Antibody Fv designs against a Poribacteria UPF0033 domain-containing protein

The target is a UPF0033 domain-containing protein from a Poribacteria bacterium, with the sequence: MRIKQEEEEESRRKTRRSRPARKPKVVKETKPVEEIVDSLDLKGVACPFNYVQAKVRLETMDIGQLLEVTIDDGEPIENVPKSLTNDGHEIVDTKKVGKHYRLTVRKGE

The starting antibody Fv, numbered sequentially along each chain, is: VH: EVQLVESGGGLVKPGGSLKLSCAASGFILIDYYMSWVRQTPEKRLEWVAMISDGVGSTYYPDSVKGRFTISRDNAKNTLYLQMSSLRSEDTAMYYCARYLVGIGFDYWGQGTLVTVSA VL: DIQMTQSPASQSASLGESVTITCLASQTIYTILAWYQQKPGKSPQLLIYAASKLVDGVPSRFSGSGSGTKFSFKISSLQAEDFVSYYCQQLFQGPLTFGGGTKLEIK

Co-folded model of the target and the binder:
């Protein structure tokens, strides 16, 4: 029994090492309808659960709304932004805050 | 065709140790999150170990933490569960399963029986 | 930890009838819930993910619904092969916990 996500996941994994690192985008306040609707503190939350929690929160949001997500250095900062971008969301800002990172994520599609 | 085949189950006394194996075919083990899930004689299902794709970070519930260790041998495409300090409540059918993040366990082996009895 | 309370533990029904199985989560899991079928002597099989999405090849008589803390699994027009066991599972947060199961028996 196969699931569509399995085929997509396998394809992404086969090309993973050749993909460029994500780059944050800076969004100016020229779109006043965009608002930060929540902040998720995912410090100490291991992959993949940090991503699952951000993903499901984004699914309850309207397109264009912003979510702040705080995650650890290491595996989280390398994987969570990539996974959310692969889902169609946009990482509009990334700030290092102490030993952690604060992402601003725009709900896509 | 994806297949998962567990082995290494058997009868062991409390306090003893046992190592389970899961031979995977039809996919590359390191590309997926993999897990061990057990089913008790009362038919309750309990997740007991997970190893991440790539780097291989490991995760356990409190009920087995410190006693069970999940690992893999990428050259053999084989997953392992090392169990120690076994207790009677560890008696179960142990399944190897492939985890799709946020979705579920899409492929399971046939299971291997572990009986912990005095 | 998130507790999953599945009901009923067992259910009798006749061929052609419909049944509904319920899972209650102790806190919101949004829609991150799976349903499995387990035939006697076999391992579980994933039927439904994300609360309502059918795995390819699963008959359309199976359906799932719900979000938050309450979820339902329905089988319409029961076939003989459906009289087996079913489990829900939350995948929102570790540890990944299962419901207690429902054994469906033919009258």

Every structure and binding effect described here is a computational prediction, not a measurement.

Taken alone, the light-chain I32Q variant is predicted to bind the target far more tightly than the starting design. In CDR-L1, I32 packs against the target's helical residues V52 and V56, and glutamine does the same. The pose shifts, and light-chain Y49 and V55 let go of the target's I3. Glutamine can lay its methylene groups against the valines while offering a polar tip to water, which may suit this spot, but the contacts do not explain so large a gain. I32Q is carried forward.

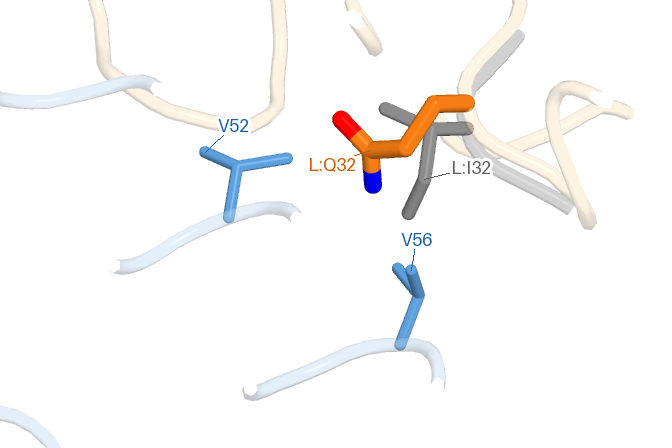
Light-chain I32Q beside target V52 and V56, with the old side chain in gray, the new one in orange and target residues in blue. Only one of the repeated predictions is pictured each time, with dashes for its possible hydrogen bonds; only those that persist from model to model count as bonds in the text.

When heavy-chain D53P and V101P are made together and compared with the best design so far, the variant is at a disadvantage in predicted binding. In CDR-H2, D53 has no stable contact, and proline only grazes the target's E75. In CDR-H3, proline keeps the packing of V101 against the target's P48 and Y51. Heavy-chain S52 gains a hydrogen bond to target E75, while light-chain Y30 loses target R57. Either proline could constrain its loop awkwardly, and this variant cannot separate them. Neither is kept.

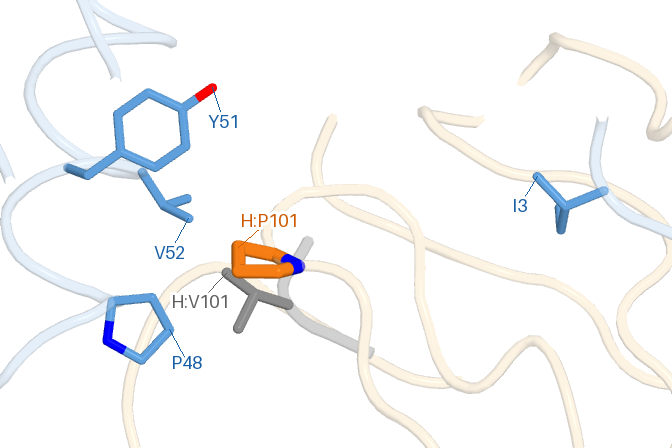
Heavy-chain V101P with target I3, P48, Y51 and V52.

Heavy-chain Y59H is expected to leave complex formation about unchanged. Y59, in CDR-H2, packs against the target's A46 and hydrogen-bonds to the backbone of C47, whereas the shorter histidine only brushes both. Since weakening these contacts has no clear cost, they may contribute little, at least while a polar ring occupies the position. Y59 stays.

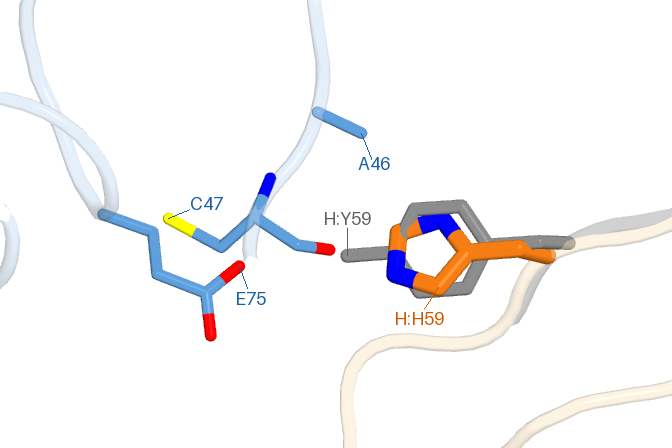
Heavy-chain Y59H with target A46, C47 and E75.

The light-chain F92L variant is predicted to bind less tightly than the best design so far. In CDR-L3, F92 packs against the target's Q53 and V56, and its backbone hydrogen-bonds to Q53. Leucine keeps only the packing on Q53. It is still hydrophobic, but apparently lacks the reach and flat face needed to cover V56, and the lost backbone bond suggests that the loop sits a little differently. F92 is retained.

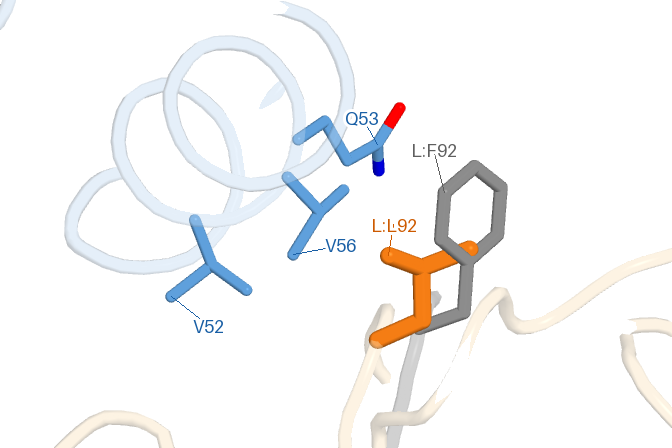
Light-chain F92L with target V52, Q53 and V56.

For heavy-chain Y32N with Y33T, predicted binding gives a large advantage to the best design so far. Both positions lie in CDR-H1. Position 32 has no lasting contact before or after, but Y33 packs against the target's P48, and threonine does not reach it. As the pose shifts, heavy-chain M50 meets target F49 and heavy-chain S52 hydrogen-bonds to target E75, while light-chain Y30 loses target R57 and light-chain F92 loses its bond to target Q53. Aromatic rings stack well on proline, so removing Y33 is a plausible cause, though the substitutions are not separated here. Both are discarded.

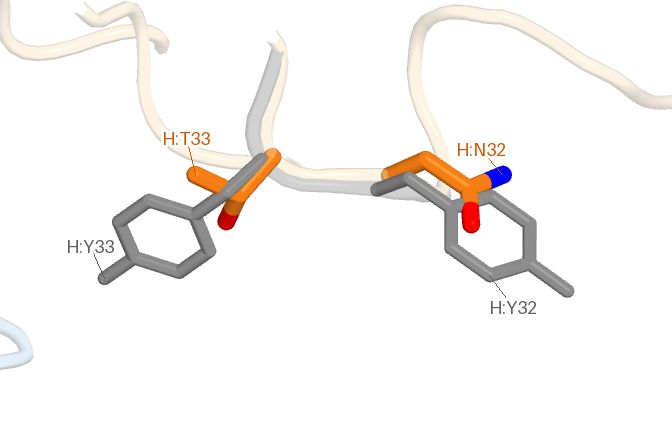
Heavy-chain Y32N and Y33T, with the old binder laid onto the new pose and no target residue close enough to draw.

Heavy-chain V101L is predicted to disfavor complex formation strongly. Valine at this CDR-H3 position rests against the target's P48 and Y51. With leucine, the antibody adopts a different pose, and the side chain lies against the target's V52 and K55 instead. The chemical change is small, which suggests that the original site depends on the compact, beta-branched shape of valine and that hydrophobicity alone is not enough. V101 stays.

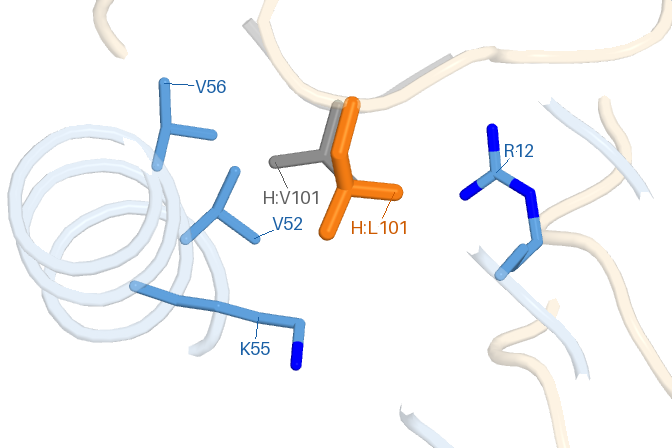
Heavy-chain V101L with target R12, V52, K55 and V56, the old binder laid onto the new pose.

The light-chain F92Y variant is expected to bind about as tightly as the best design so far. Tyrosine preserves the packing on the target's Q53 and V56 and the backbone hydrogen bond to Q53, and its hydroxyl finds no new partner. Set beside F92L, this suggests that the aromatic ring is the useful feature. With nothing gained, the design keeps phenylalanine.

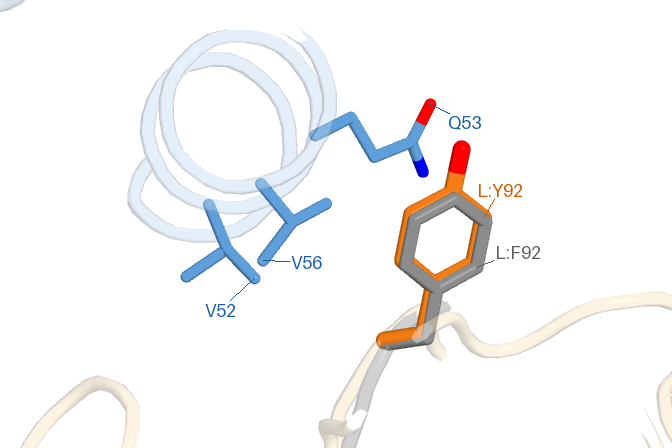
Light-chain F92Y with target V52, Q53 and V56.

Heavy-chain Y32S against the best design so far is roughly a tie in predicted binding. Neither tyrosine nor serine makes a steady target contact from this CDR-H1 position, so the ring appears dispensable. That points toward Y33T as the source of the earlier pair's loss, although serine is not a direct test of asparagine. Y32S is not adopted.

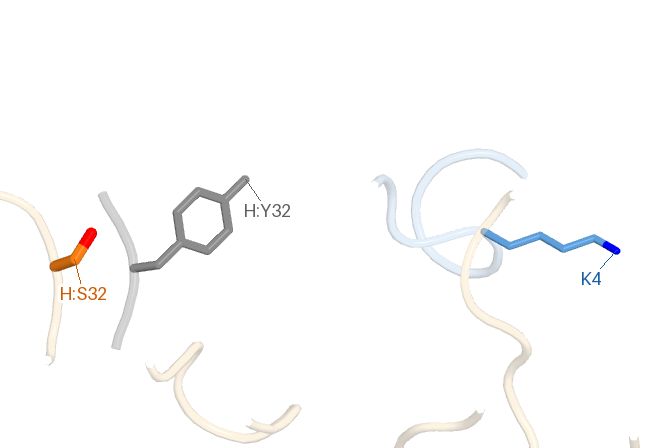
Heavy-chain Y32S near target K4.

Heavy-chain V101P, now on its own, is computed to disfavor complex formation by a wide margin. Proline again packs against the target's P48 and Y51, as valine does. Heavy-chain S52 gains a hydrogen bond to target E75, heavy-chain I103 picks up target I3, and light-chain Y30 loses target R57. These changes do not readily account for the size of the loss. Proline restricts the backbone and removes its amide hydrogen, so one inference, consistent with V101L, is that CDR-H3 needs a precise local geometry here. Valine is retained.

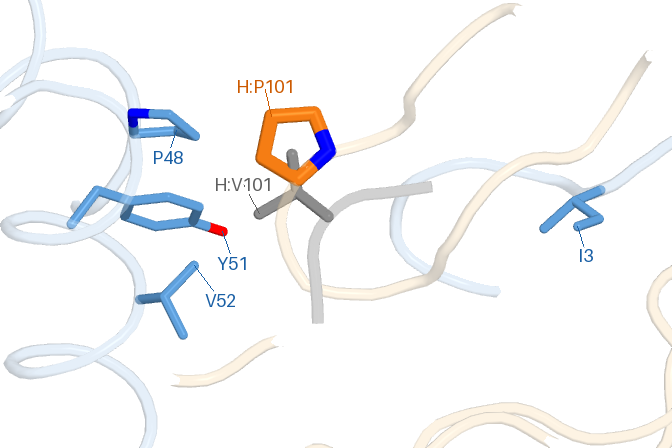
Heavy-chain V101P with target I3, P48, Y51 and V52.

Taken alone, the heavy-chain D53P variant roughly matches the predicted binding of the best design so far. Aspartate has no stable contact, and proline scarcely reaches the target's E75. The pose shifts, with the same gain of a bond from heavy-chain S52 to target E75 and the same loss of light-chain Y30 packing on target R57. That exchange therefore seems harmless in itself, and V101P is the likely cause of the double proline variant's deficit. D53P is not carried forward.

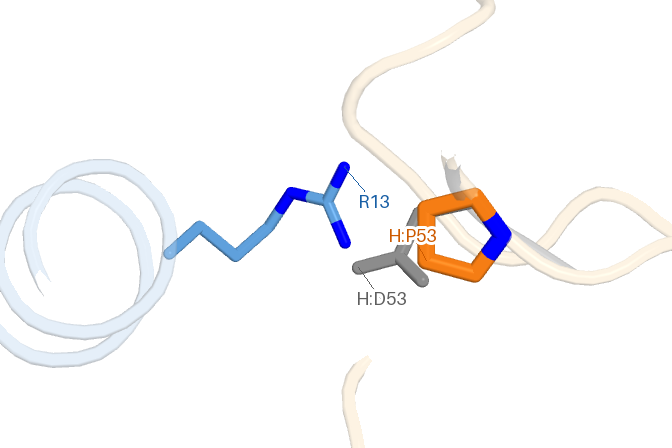
Heavy-chain D53P near target R13, with the old binder laid onto the new pose.

Comparing heavy-chain I30H with the best design so far gives about even predicted binding. This CDR-H1 position makes no persistent target contact with either residue, which probably explains why a polar ring can replace a hydrophobic side chain with so little effect. I30 remains.

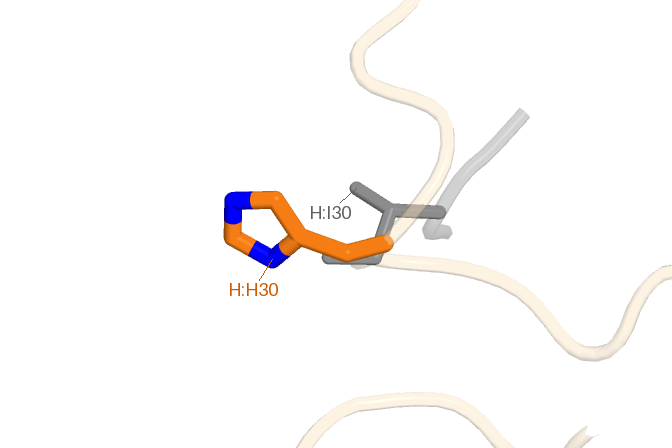
Heavy-chain I30H, with no target residue close enough to draw.

Heavy-chain Y33F together with Y99I is expected to weigh heavily against complex formation. Phenylalanine keeps the contact of Y33 with the target's P48 and adds M1 and C47. In CDR-H3, Y99 lightly touches the target's P48 and F49, and isoleucine makes no steady contact. The pose shifts, heavy-chain M50 meets target F49, and light-chain F92 loses its backbone bond to target Q53. The hydroxyl of Y33 may matter, or Y99 may support the surrounding loops, but the pair cannot show which. Both are rejected.

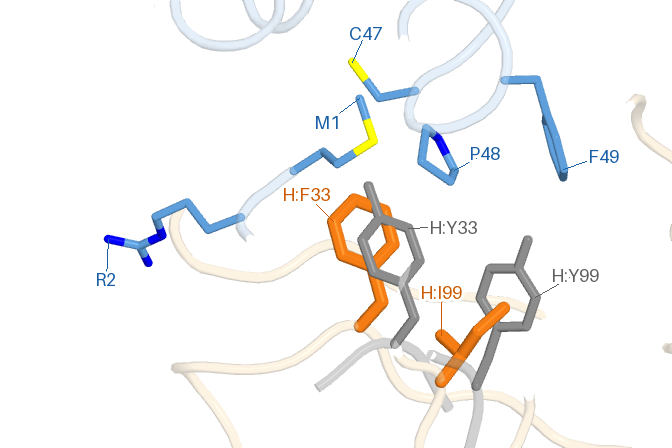
Heavy-chain Y33F and Y99I with target M1, R2, C47, P48 and F49.

The heavy-chain S57K variant is predicted to hold the target less tightly than the best design so far. S57, in CDR-H2, hydrogen-bonds to the target's E75. Lysine packs against that glutamate and forms a salt bridge with it, and the pose shifts. Although the charges are complementary, ordering a long, flexible side chain and stripping water from both charges can cost more than a salt bridge returns. The short serine may simply fit the spacing better, and it is kept.

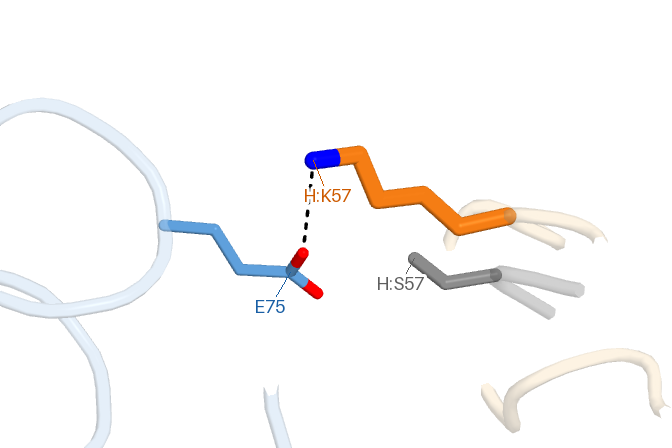
Heavy-chain S57K with target E75.

Heavy-chain G54R plus light-chain Y30D leaves the best design so far well ahead in predicted binding. Heavy-chain position 54, in CDR-H2, has no steady contact as glycine or arginine. Light-chain Y30, in CDR-L1, spreads across the target's V56, R57 and T60, and aspartate loses all of this, without forming a salt bridge to R57. The pose shifts, light-chain F92 comes off target V56, and heavy-chain M50 gains target F49. Uncovering this stretch of helix is a plausible cause, but replacing the glycine could also distort CDR-H2. Neither substitution is kept.

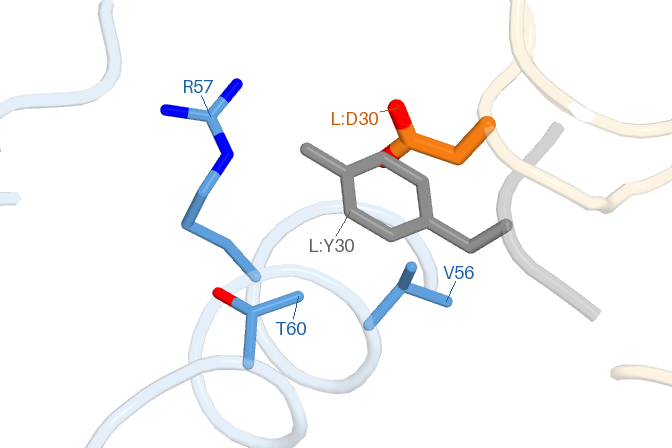
Light-chain Y30D with target V56, R57 and T60.

Heavy-chain G102F is predicted to favor complex formation. Glycine at this CDR-H3 position hardly touches the target's V52, whereas phenylalanine packs against Y51, V52 and K55. The pose shifts, and heavy-chain V101 gives up target Y51. The ring appears to fill vacant space on a surface that suits it, made of an aromatic neighbor, a valine and the hydrocarbon stem of a lysine. G102F joins light-chain I32Q in the best design so far.

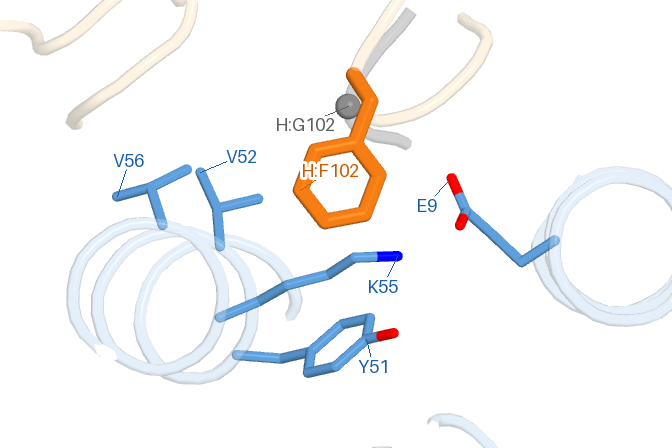
Heavy-chain G102F with target E9, Y51, V52, K55 and V56.

On its own, the heavy-chain Y33Q variant is expected to bind less tightly than the best design so far. Glutamine still packs against the target's P48, but the pose shifts, heavy-chain Y59 loses its hydrogen bond to the backbone of target C47, and heavy-chain M50 gains target F49. Merely reaching P48 seems insufficient, and the broad, rigid tyrosine may help set the angle at which the antibody sits. This fits the earlier variants at this position, all of which shift the pose. Y33 stays.

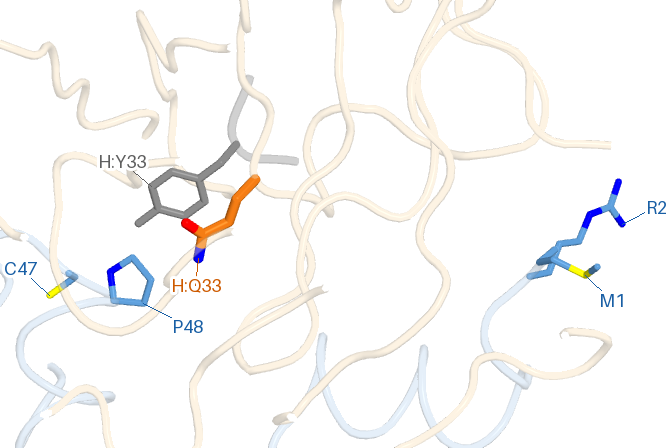
Heavy-chain Y33Q with target M1, R2, C47 and P48.

Light-chain L91V with Q93N, set against the best design so far, has the advantage in predicted binding. Both lie in CDR-L3. Position 91 only skims the target's F49 and V52, as either leucine or valine. Q93 is in marginal contact with the target's F49 and Q53, while asparagine makes a hydrogen bond to Q53. The shorter amide may be better placed to pair with that glutamine, but valine could also help the loop settle, so the credit belongs to the pair. Both are carried forward.

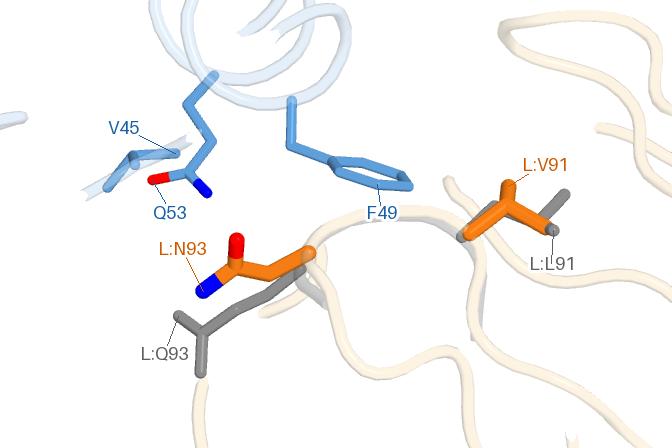
Light-chain L91V and Q93N with target V45, F49 and Q53.

Light-chain Q32V combined with F92V is computed to disfavor complex formation sharply. V32 keeps the glutamine's packing on the target's V52 and V56. V92 retains the packing and backbone bond to target Q53 but loses V56. Light-chain Y30 also loses target R57 and T60, while heavy-chain F102 trades target Y51 for V56 and heavy-chain V101 regains Y51. Either substitution could be responsible, since position 32 returns to a branched hydrophobe like the original isoleucine and position 92 loses its ring, as in F92L. Neither is adopted.

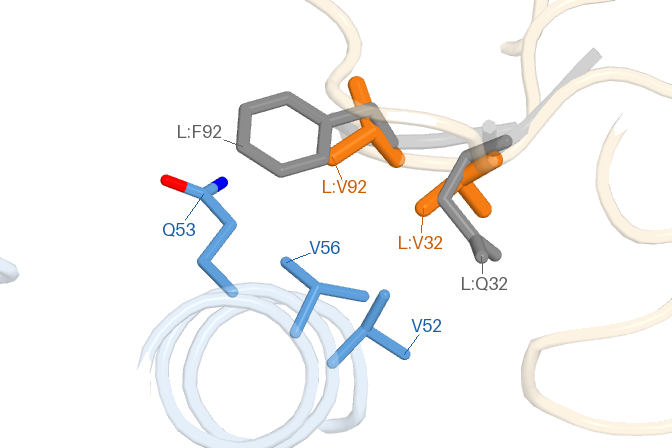
Light-chain Q32V and F92V with target V52, Q53 and V56.

The best design overall carries heavy-chain G102F and light-chain I32Q, L91V and Q93N. It has a confidently modelled interface and is predicted to bind far better than the starting design. Its sequence is: VH: EVQLVESGGGLVKPGGSLKLSCAASGFILIDYYMSWVRQTPEKRLEWVAMISDGVGSTYYPDSVKGRFTISRDNAKNTLYLQMSSLRSEDTAMYYCARYLVFIGFDYWGQGTLVTVSA VL: DIQMTQSPASQSASLGESVTITCLASQTIYTQLAWYQQKPGKSPQLLIYAASKLVDGVPSRFSGSGSGTKFSFKISSLQAEDFVSYYCQQVFNGPLTFGGGTKLEIK

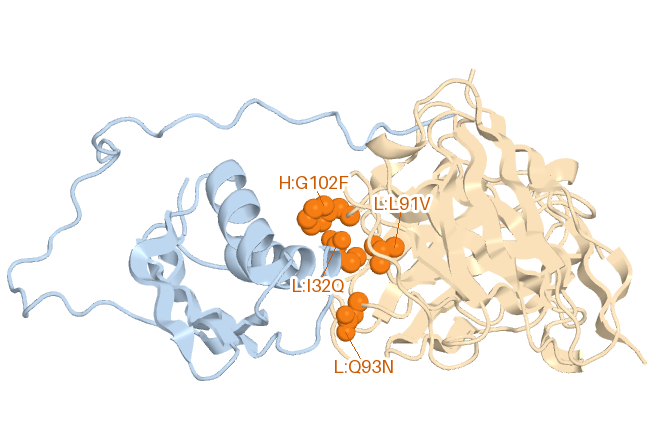
The whole final complex, with the target in pale blue, the binder in pale orange and the side chains that differ from the start as orange spheres.

The predictions favor a binder that covers the target's helical face from P48 to T60 with well-placed aromatic rings. Heavy-chain Y33 sits on target P48, and heavy-chain F102 on target Y51, V52 and K55. Light-chain position 92 needs phenylalanine or tyrosine across target Q53 and V56, and light-chain Y30 covers target V56, R57 and T60, although its contribution is not isolated. Between the rings, the models prefer a compact valine at heavy-chain 101 beside target P48, and glutamine over isoleucine at light-chain 32 against target V52 and V56. Short polar side chains suit the polar partners, with heavy-chain S57 bonding to target E75 and light-chain N93, introduced alongside V91, bonding to target Q53.

The predictions argue against replacing heavy-chain Y33, putting leucine or proline at heavy-chain 101, using an aliphatic residue at light-chain 92, or reaching for target E75 with lysine at heavy-chain 57. Heavy-chain positions 30, 32, 53 and 59 tolerate the single substitutions tried but gain nothing from them. Added contacts alone are a poor guide on this target, where the models favor side chains that fit the space available and preserve the packing around P48, V52 and V56.